The target is 50S ribosomal protein L30e from Candidatus Thermoplasmatota.

Target sequence: MEEQELLRELRRAAESGRITIGLRTTRKALKRGELRLIIAASNCPDEELISKEEIEGVKVIRVSRRNTDLGAFIGKPFPVSVVGIVDPGNSKILQVAGVS

Starting nanobody, numbered sequentially along the chain: QVQLVESGGGLVQAGGSLRLSCAVSGRISSNYLMGWFRQAPGKEREFVAGISLSDGRTYVADSAKGRFTISRDNAKNSVYLQMDSLKPEDTALYYCAAFDPYYSDPDDPEDDIDYWGQGTQVTVSS

Co-folded model of the target and the binder:
């Protein structure tokens, strides 16, 4: 899986689908069974997100981008440490992440 | 107990300037951002600018880049928003806020922003 392609598809998912930002909304969506994928910044402080490839059946990908860069990449004017994918929209992010 | 108190709002002509202040009483963790949101009539509350309490890095929304500058004074426990080249579309209620960007989604602030001020009105006349 190529990280640059993942991040490009993440931008598409943010624009055309539905994502969660930040740990609180992401964990709520996880509890509801709504998440297809979790993406964490390289400097995400959460022990579980930085050490595991899967949480409650949902794949976790840690990217090499810090929270400032991840936020800017998805078009946000603030840092972002955690993103959840609820609806990939028009993106191929689930294919690129290896999620069925 | 944390309280955020805004000041500096008012009426100003287009092209003018205002400086908003946010005084903090109590202790806020250094991993927080402090900053400003605004809410214009009929619109949702939106992020305007923030400053990291740990490293001083600043973040400014696209609509305010080049016109608004955020800064802080650690000795006075205060954060400032310098607003230059004001436009009528900047008219809004401006809120000081503090949040941990790891936990919070500033685009959905209802349950995710930890501390809010009461707001100060900025009105830009043509």
């Amino acid at each position: 899986m190529e990280e640059q392609e993942l991040l490009r598809e993440l931008r598409r998912a943010a624009e055309s689908g539905r994502i969660t930002i930040g740990l609180r909304t992401t964990r709520k969506a996880l509890k509801r069974g709504e998440l297809r994928l979790i993406i964490a910044a390289s400097n995400c402080p959460d022990e579980e997100l930085i050490s595991k490839e899967e949480i409650e059946g949902v794949k976790v990908i840690r990217v090499s981008r810090r929270n400032t860069d991840l936020g800017a990449f998805i078009g946000k004017p603030f840092p972002v440490s955690v993103v959840g994918i609820v609806d990939p929209g028009n993106s191929k992010i689930l294919q690129v992440a290896g999620v069925s | 107990q944390v309280q955020l108190v805004e000041s500096g709002g008012g009426l100003v002509q287009a092209g003018g300037s205002l400086r908003l202040s946010c005084a903090v009483s109590g202790r806020i963790s250094s991993n927080y951002l402090m900053g400003w949101f605004r809410q214009a009539p009929g619109k949702e509350r939106e992020f305007v600018a923030g400053i990291s309490l740990s490293d001083g890095r600043t973040y400014v929304a696209d609509s305010a880049k080049g016109r608004f500058t955020i800064s802080r004074d650690n000795a006075k426990n205060s954060v400032y928003l310098q607003m230059d080249s004001l436009k009528p579309e900047d008219t809004a209620l401006y809120y000081c806020a503090a949040f941990d960007p790891y936990y919070s989604d500033p685009d959905d602030p209802e349950d995710d922003i930890d501390y809010w001020g009461q707001g100060t009105q900025v009105t830009v006349s043509s």

All structures and binding effects here are computed predictions, not measurements.

The first candidate changes the binder's CDR3 with Y102K. Tyr102 lies against the target's Leu23, Cys44, Pro45, Asp46, Ser81 and Val82, hydrogen-bonding to Asp46 and, backbone to backbone, to Leu23. Y102K yields a binder predicted to grip the target far less firmly than the baseline, here the starting design. No reliable bound arrangement emerges. A flexible, charged lysine probably cannot replace a broad ring in this partly nonpolar niche.

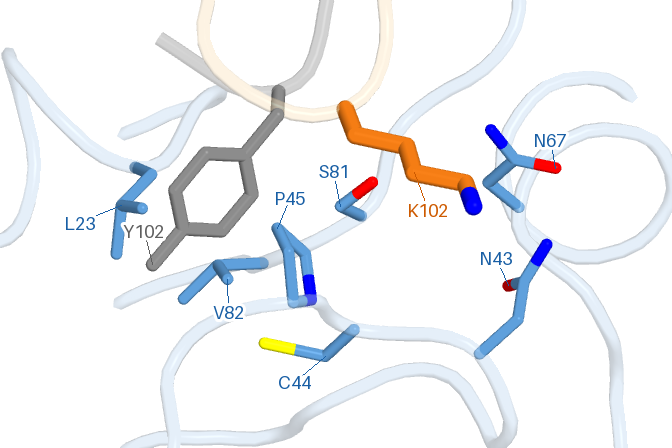
Y102K near the target's Leu23, Pro45 and Ser81, with the old side chain gray, the new one orange and target residues blue. In every panel, a dashed line is a polar contact in that particular model; only those that persist from model to model count as bonds in the text.

Next come D107L and D112T, both in CDR3. Asp107 touches the target's Phe78 and forms a salt bridge with Lys76, while Asp112 makes a backbone hydrogen bond to Arg24. The binder bearing both is predicted to outperform the baseline, and replaces it. Leu107 touches the same neighbors without the salt bridge, Thr112 keeps the backbone bond, and the binder's Ser104 loses its hydrogen bond to Arg24. Leucine may suit Phe78 and the hydrocarbon stem of Lys76, but neither change is tested alone.

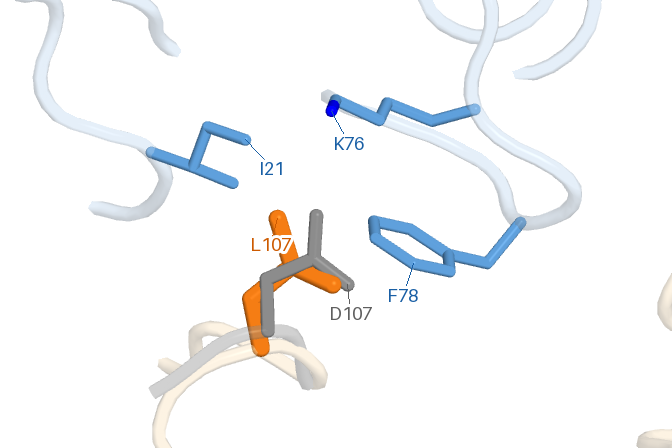
D107L with the target's Ile21, Lys76 and Phe78.

P101E replaces a CDR3 proline resting on the target's Pro79. This variant is predicted to engage the target more strongly than the baseline, and is carried forward. Glu101 hydrogen-bonds to the target's Asn67. The binder's Tyr102 gains a backbone bond to Ser81 and Tyr103 reaches Pro45, although Tyr59 leaves Thr68 and Tyr102 no longer nestles against Leu23. The benefit plausibly comes from the new polar partner and a resettled loop.

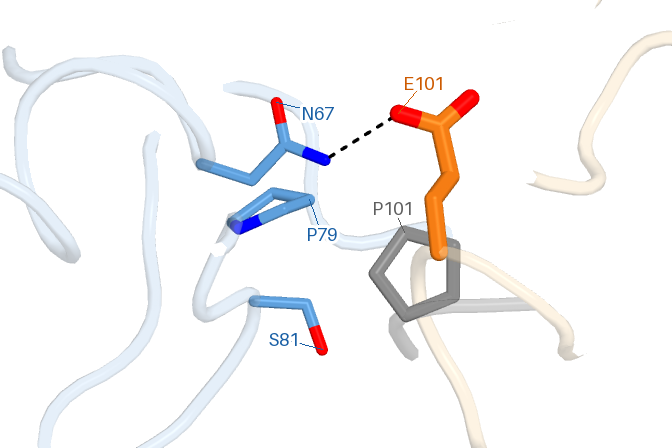
P101E with the target's Asn67, Pro79 and Ser81.

D114Y alters the CDR3 aspartate that forms a salt bridge with the target's Arg24. Predicted affinity falls far below the baseline's. The model cannot place this binder with confidence, likely because a bulky, neutral tyrosine leaves the arginine without its charged partner.

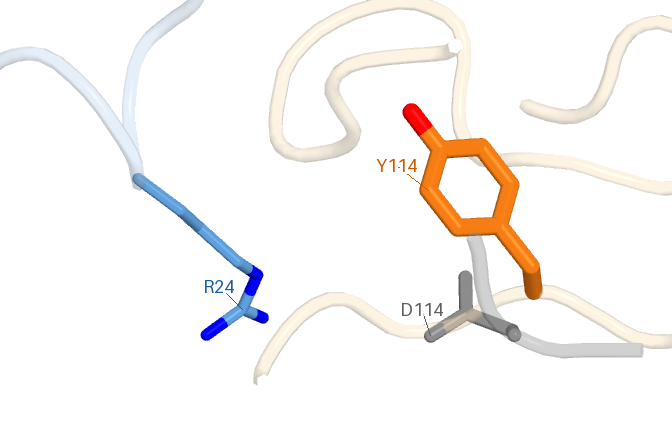
D114Y with the target's Arg24.

Another candidate combines L107Q and T112Y. Leu107 contacts the target's Lys76 and Phe78, and Thr112 touches Arg24 and makes a backbone bond to it. After these changes, the binder is expected to hold on far more loosely than the baseline. Yet Gln107 keeps its neighbors and hydrogen-bonds to Lys76, while Tyr112 touches Arg24 and Thr25 and bonds to Lys28. The backbone bond to Arg24 is gone, which may matter. Added hydrogen bonds evidently need not improve a design.

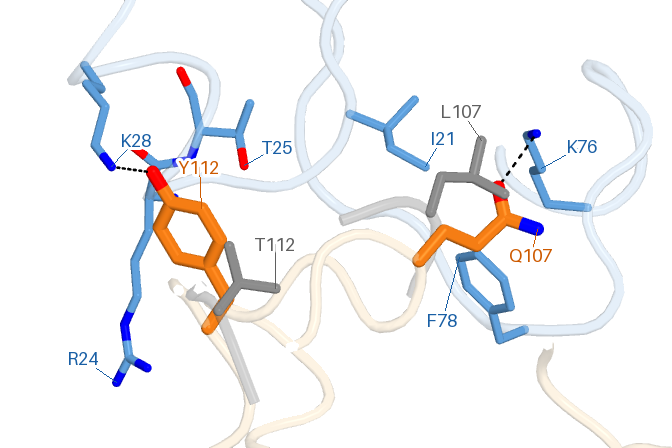
L107Q and T112Y with the target's Arg24, Thr25, Lys28, Lys76 and Phe78.

P106I comes paired with D114E. In CDR3, Pro106 sits against the target's Phe78, and Asp114 pairs with Arg24. The pair yields a binder with a far weaker predicted grip than the baseline's. Ile106 still meets Phe78, but Glu114 makes no lasting contact despite keeping the charge. Among other shifts, Tyr102 loses its backbone bond to Leu23, and the framework's Phe47 leaves the target's Pro77. Either a longer acid or the loss of proline's rigidity could be disturbing the loop.

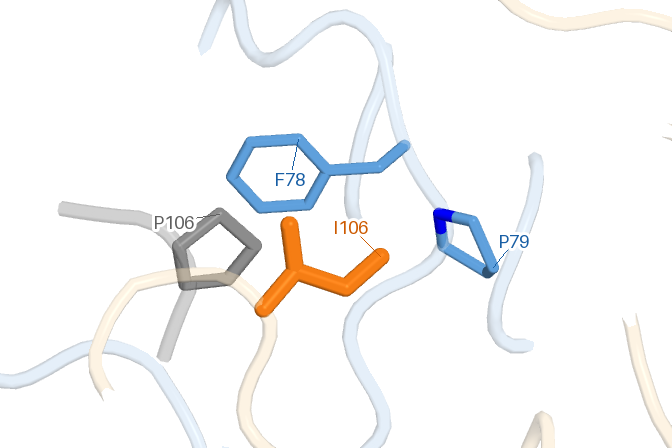
P106I with the target's Phe78 and Pro79.

L33A and Y102L are tried together. Leu33, in CDR1, touches the target's Pro79, while Tyr102 lies against Pro45 and Ser81 and makes backbone bonds to Leu23 and Ser81. The binder bearing them is predicted to underperform the baseline by a wide margin. Ala33 falls short of the target. Leu102 touches Leu23, Pro45 and Asp46 and keeps the Leu23 bond, but loses Ser81, and Glu101 lets go of Asn67. Both side chains shrink, so poorer filling at either site is plausible.

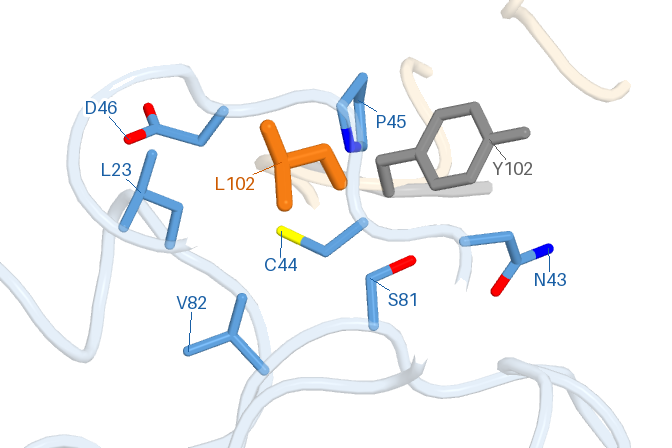
Y102L with the target's Leu23, Pro45, Asp46 and Ser81.

The next candidate carries P106M and T112Y, replacing the proline against the target's Phe78 and the threonine against Arg24. It is predicted to engage the target far less strongly than the baseline, and no dependable complex is found. Methionine may loosen the loop, or tyrosine may crowd it. Each position has already been altered in a poorly faring pair, so their effects remain entangled.

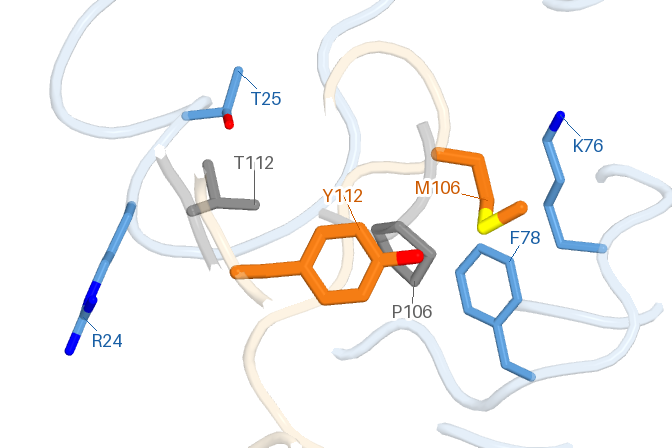
P106M and T112Y with the target's Arg24, Thr25, Lys76 and Phe78.

Y103W enlarges a CDR3 ring that contacts the target's Leu23, Arg24 and Pro45, at a position whose backbone bonds to that of Arg24. Predicted affinity is diminished relative to the baseline. Trp103 retains everything except the Pro45 contact. The larger ring may fit less comfortably, though the contacts say little about why.

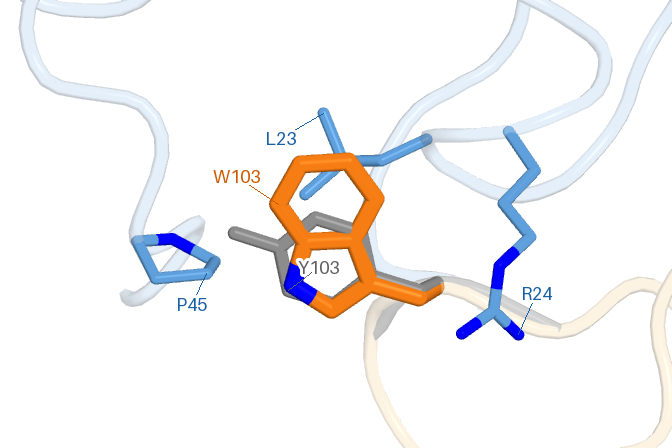
Y103W with the target's Leu23, Arg24 and Pro45.

D105Y is combined with L107Q. The binder's Asp105, in CDR3, touches the target's Ile21, and Leu107 touches Lys76 and Phe78. With these changes, the modelled hold is far looser than the baseline's, and the binder's placement is uncertain. Tyrosine may be too large beside Ile21, or glutamine too polar beside Phe78.

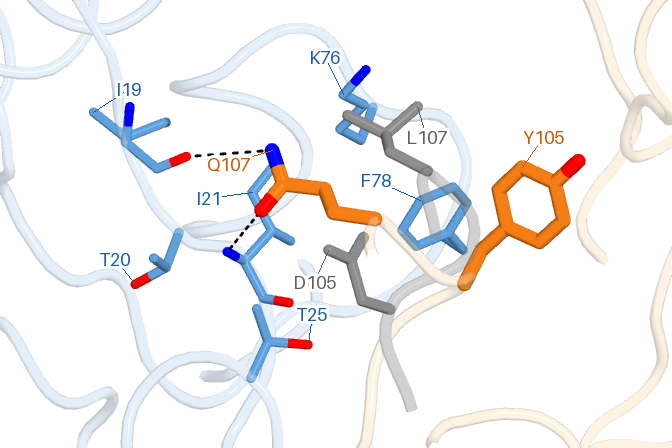
D105Y and L107Q with the target's Ile21, Lys76 and Phe78.

L107E and P109F change the leucine beside the target's Lys76 and Phe78 and a CDR3 proline with no persistent target contact. They yield a binder predicted to grip far less firmly than the baseline. Glu107 restores a salt bridge to Lys76, and the binder's Asp108 and Tyr59 gain hydrogen bonds to Thr25 and Thr68, while Phe109 stays off the target. These contacts do not explain the drop. A charge beside Phe78 may be costly, or Pro109 may help shape the loop.

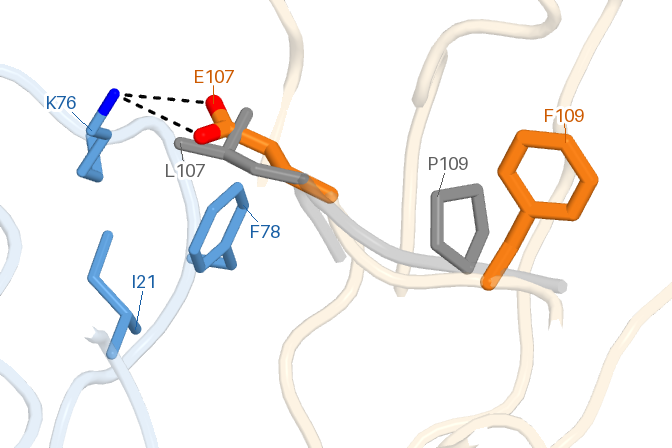
L107E and P109F with the target's Ile21, Lys76 and Phe78.

Y103F removes only the hydroxyl from the tyrosine that meets the target's Leu23, Arg24 and Pro45. The binder bearing it is predicted to fall far short of the baseline. Phe103 keeps Leu23, Arg24 and the backbone bond, but loses Pro45. No hydrogen bond from the hydroxyl to the target appears in the baseline, so the size of the loss is unexplained.

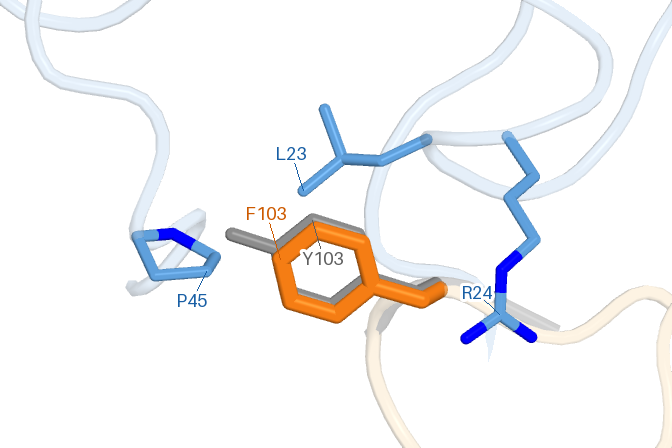
Y103F with the target's Leu23, Arg24 and Pro45.

Y59R and Y103T replace two tyrosines. Tyr59, in CDR2, covers the target's Pro77, Phe78 and Pro79, and Tyr103 lies along Leu23, Arg24 and Pro45. This variant is expected to engage the target far less strongly than the baseline. No convincing binding mode is found. Arginine probably suits the nonpolar loop poorly, and threonine offers much less surface than a ring, but either could be responsible.

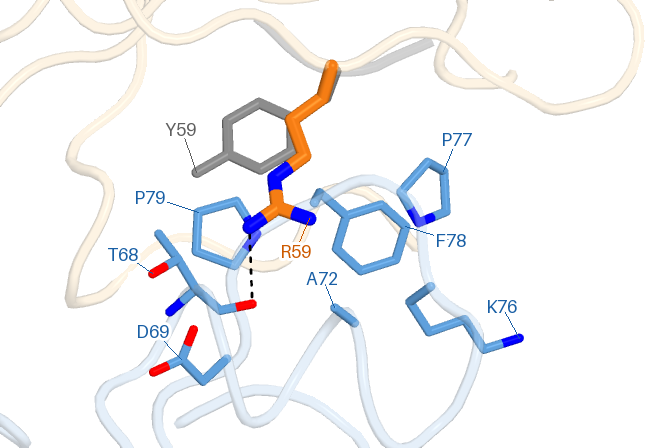
Y59R with the target's Thr68, Pro77, Phe78 and Pro79.

D105N and T112D alter the aspartate touching the target's Ile21 and the threonine with a backbone bond to Arg24. Predicted affinity improves, and this candidate becomes the baseline. Asn105 still touches Ile21. Asp112, the starting residue restored, now forms a salt bridge with Arg24 in place of the backbone bond, and also touches Thr25. Tyr103 gains a backbone bond to Leu23 while leaving Pro45. Removing a charge beside a nonpolar residue and adding one beside an arginine could both help, and their shares are unknown.

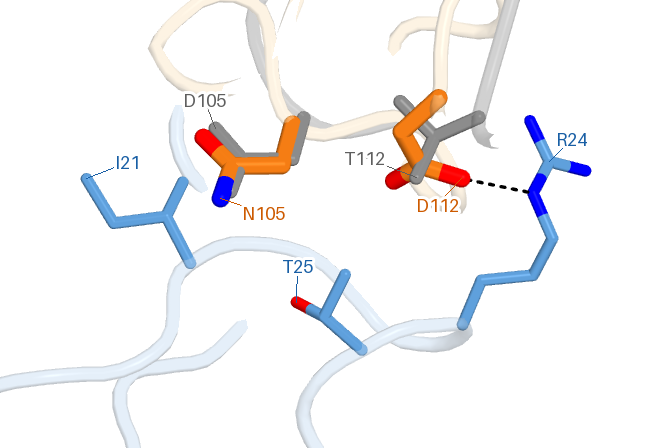
D105N and T112D with the target's Ile21, Arg24 and Thr25.

D114L puts a nonpolar side chain in place of the aspartate paired with the target's Arg24. After this change, the binder is predicted to hold on far more loosely than the baseline. Leu114 has no stable contact. Despite some added contacts elsewhere, Tyr102 loses its backbone bond to Leu23, and Tyr103 and Ser104 lose their bonds to Arg24. Asp114 may therefore position the arginine and steady the neighboring loop as well as supplying charge.

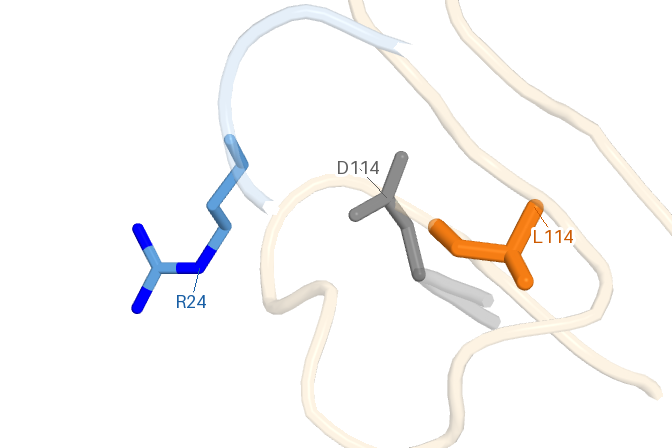
D114L with the target's Arg24.

P106L, on its own, replaces the proline against the target's Phe78. It yields a binder whose predicted grip is far weaker than the baseline's, with no trustworthy docked structure. Leucine is also nonpolar, so proline's compact shape and backbone constraint are probably what matter. That reading also fits the pairs containing isoleucine and methionine here.

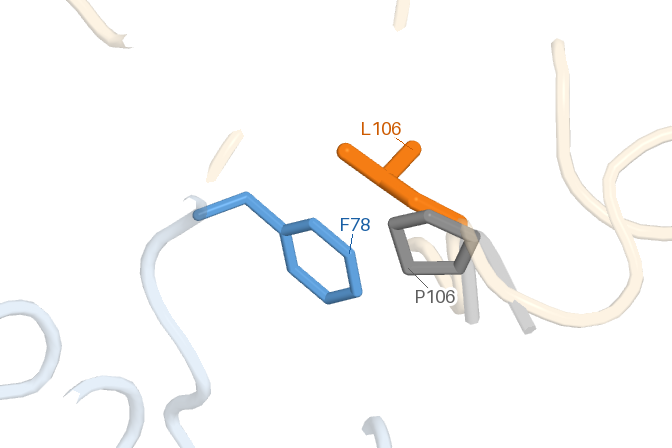
P106L with the target's Phe78.

Y102F removes the hydroxyl from a tyrosine that now touches the target's Pro45, Asn67 and Ser81, with backbone bonds to Leu23 and Ser81. The binder bearing it is predicted to perform about like the baseline, which stays in place. Phe102 preserves these contacts and also touches Asn43. Taken with the lysine and leucine candidates, this suggests that the ring matters here and the hydroxyl is dispensable.

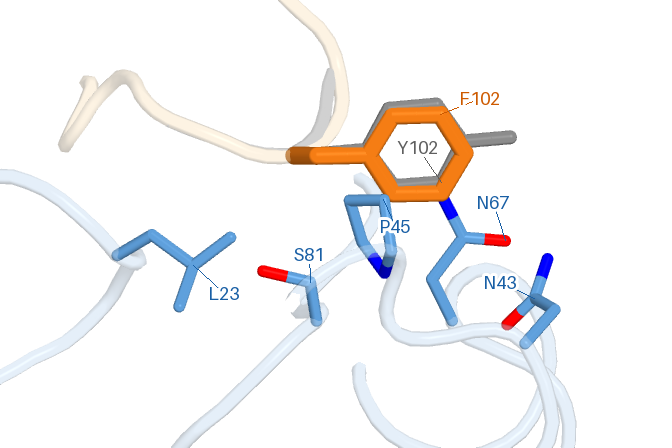
Y102F with the target's Leu23, Asn43, Pro45, Asn67 and Ser81.

Y103L replaces a tyrosine that now leans on the target's Leu23 and pairs its backbone with Leu23 and Arg24. The variant is predicted to engage the target less strongly than the baseline. Leu103 retains these interactions and adds contact with Arg24, so the contacts do not account for the decline. Tyrosine seems to offer a fit that neither leucine nor the other rings reproduce.

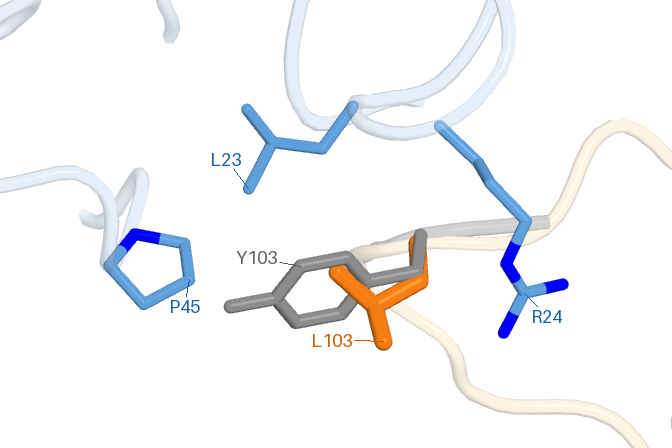
Y103L with the target's Leu23, Arg24 and Pro45.

D100N and E101P change adjacent CDR3 residues. Asp100 has no consistent target contact, and Glu101 hydrogen-bonds to the target's Asn67. Predicted affinity drops far below the baseline's, and the model settles on no credible complex. Proline cannot make glutamate's side-chain bond, but the starting design has proline here and still docks. Asp100 may thus support the loop from within, although it is not tested alone.

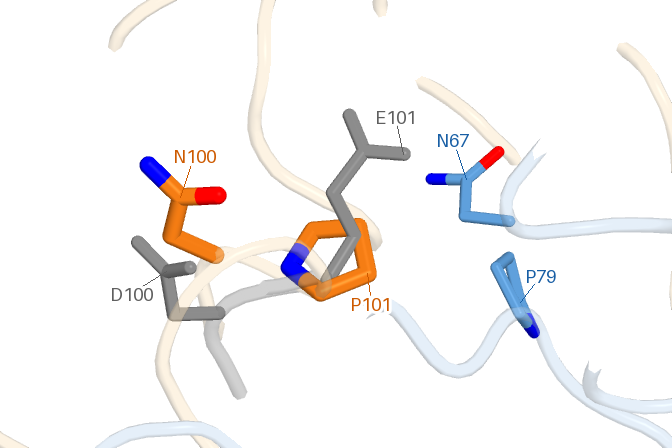
D100N and E101P with the target's Asn67 and Pro79.

The best design overall is the one that emerges from D105N and T112D. It differs from the start by P101E, D105N and D107L, and is predicted to bind far better, with a confidently modelled interface.

Final sequence: QVQLVESGGGLVQAGGSLRLSCAVSGRISSNYLMGWFRQAPGKEREFVAGISLSDGRTYVADSAKGRFTISRDNAKNSVYLQMDSLKPEDTALYYCAAFDEYYSNPLDPEDDIDYWGQGTQVTVSS

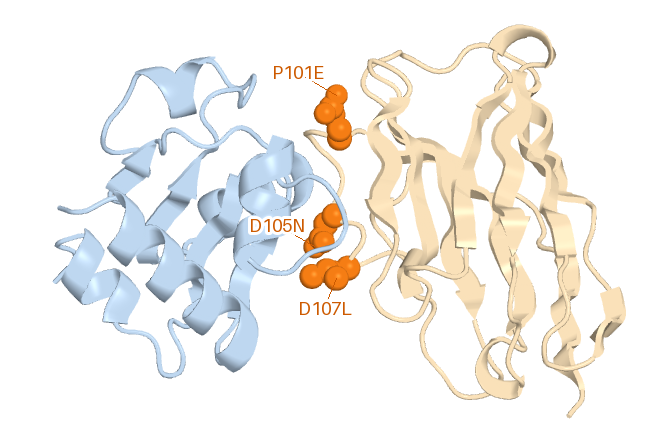
The final complex, with the target pale blue, the binder pale orange and side chains that differ from the start as orange spheres.

The predictions favor a binder whose CDR3 pairs its backbone with the target's Leu23 and Arg24. That stretch wants an aromatic ring at binder position 102, either tyrosine or phenylalanine, and specifically tyrosine at 103. The target's Arg24 is best served by aspartate at 114, accompanied in the best design by Asp112 and Ser104. Glutamate is preferred to proline at 101, where it reaches the target's Asn67.

The target's Pro77, Phe78 and Pro79 form a nonpolar patch, covered by the binder's Leu33, Phe47, Tyr59, Pro106 and Leu107, with Arg57 bonding to Thr68 nearby. Proline is clearly favored at 106. Leucine at 107 and a neutral asparagine at 105, beside the target's Ile21, also appear suitable, though that evidence comes from paired changes.

The predictions argue against replacing Asp114, Pro106 or Tyr103, and against lysine at 102. More tentatively, they discourage glutamine or glutamate at 107, tyrosine at 105 or 112, and disturbing Asp100 or Pro109, which may shape the loop without touching the target. An extra hydrogen bond or salt bridge appears worthwhile only when the rest of the loop keeps its fit.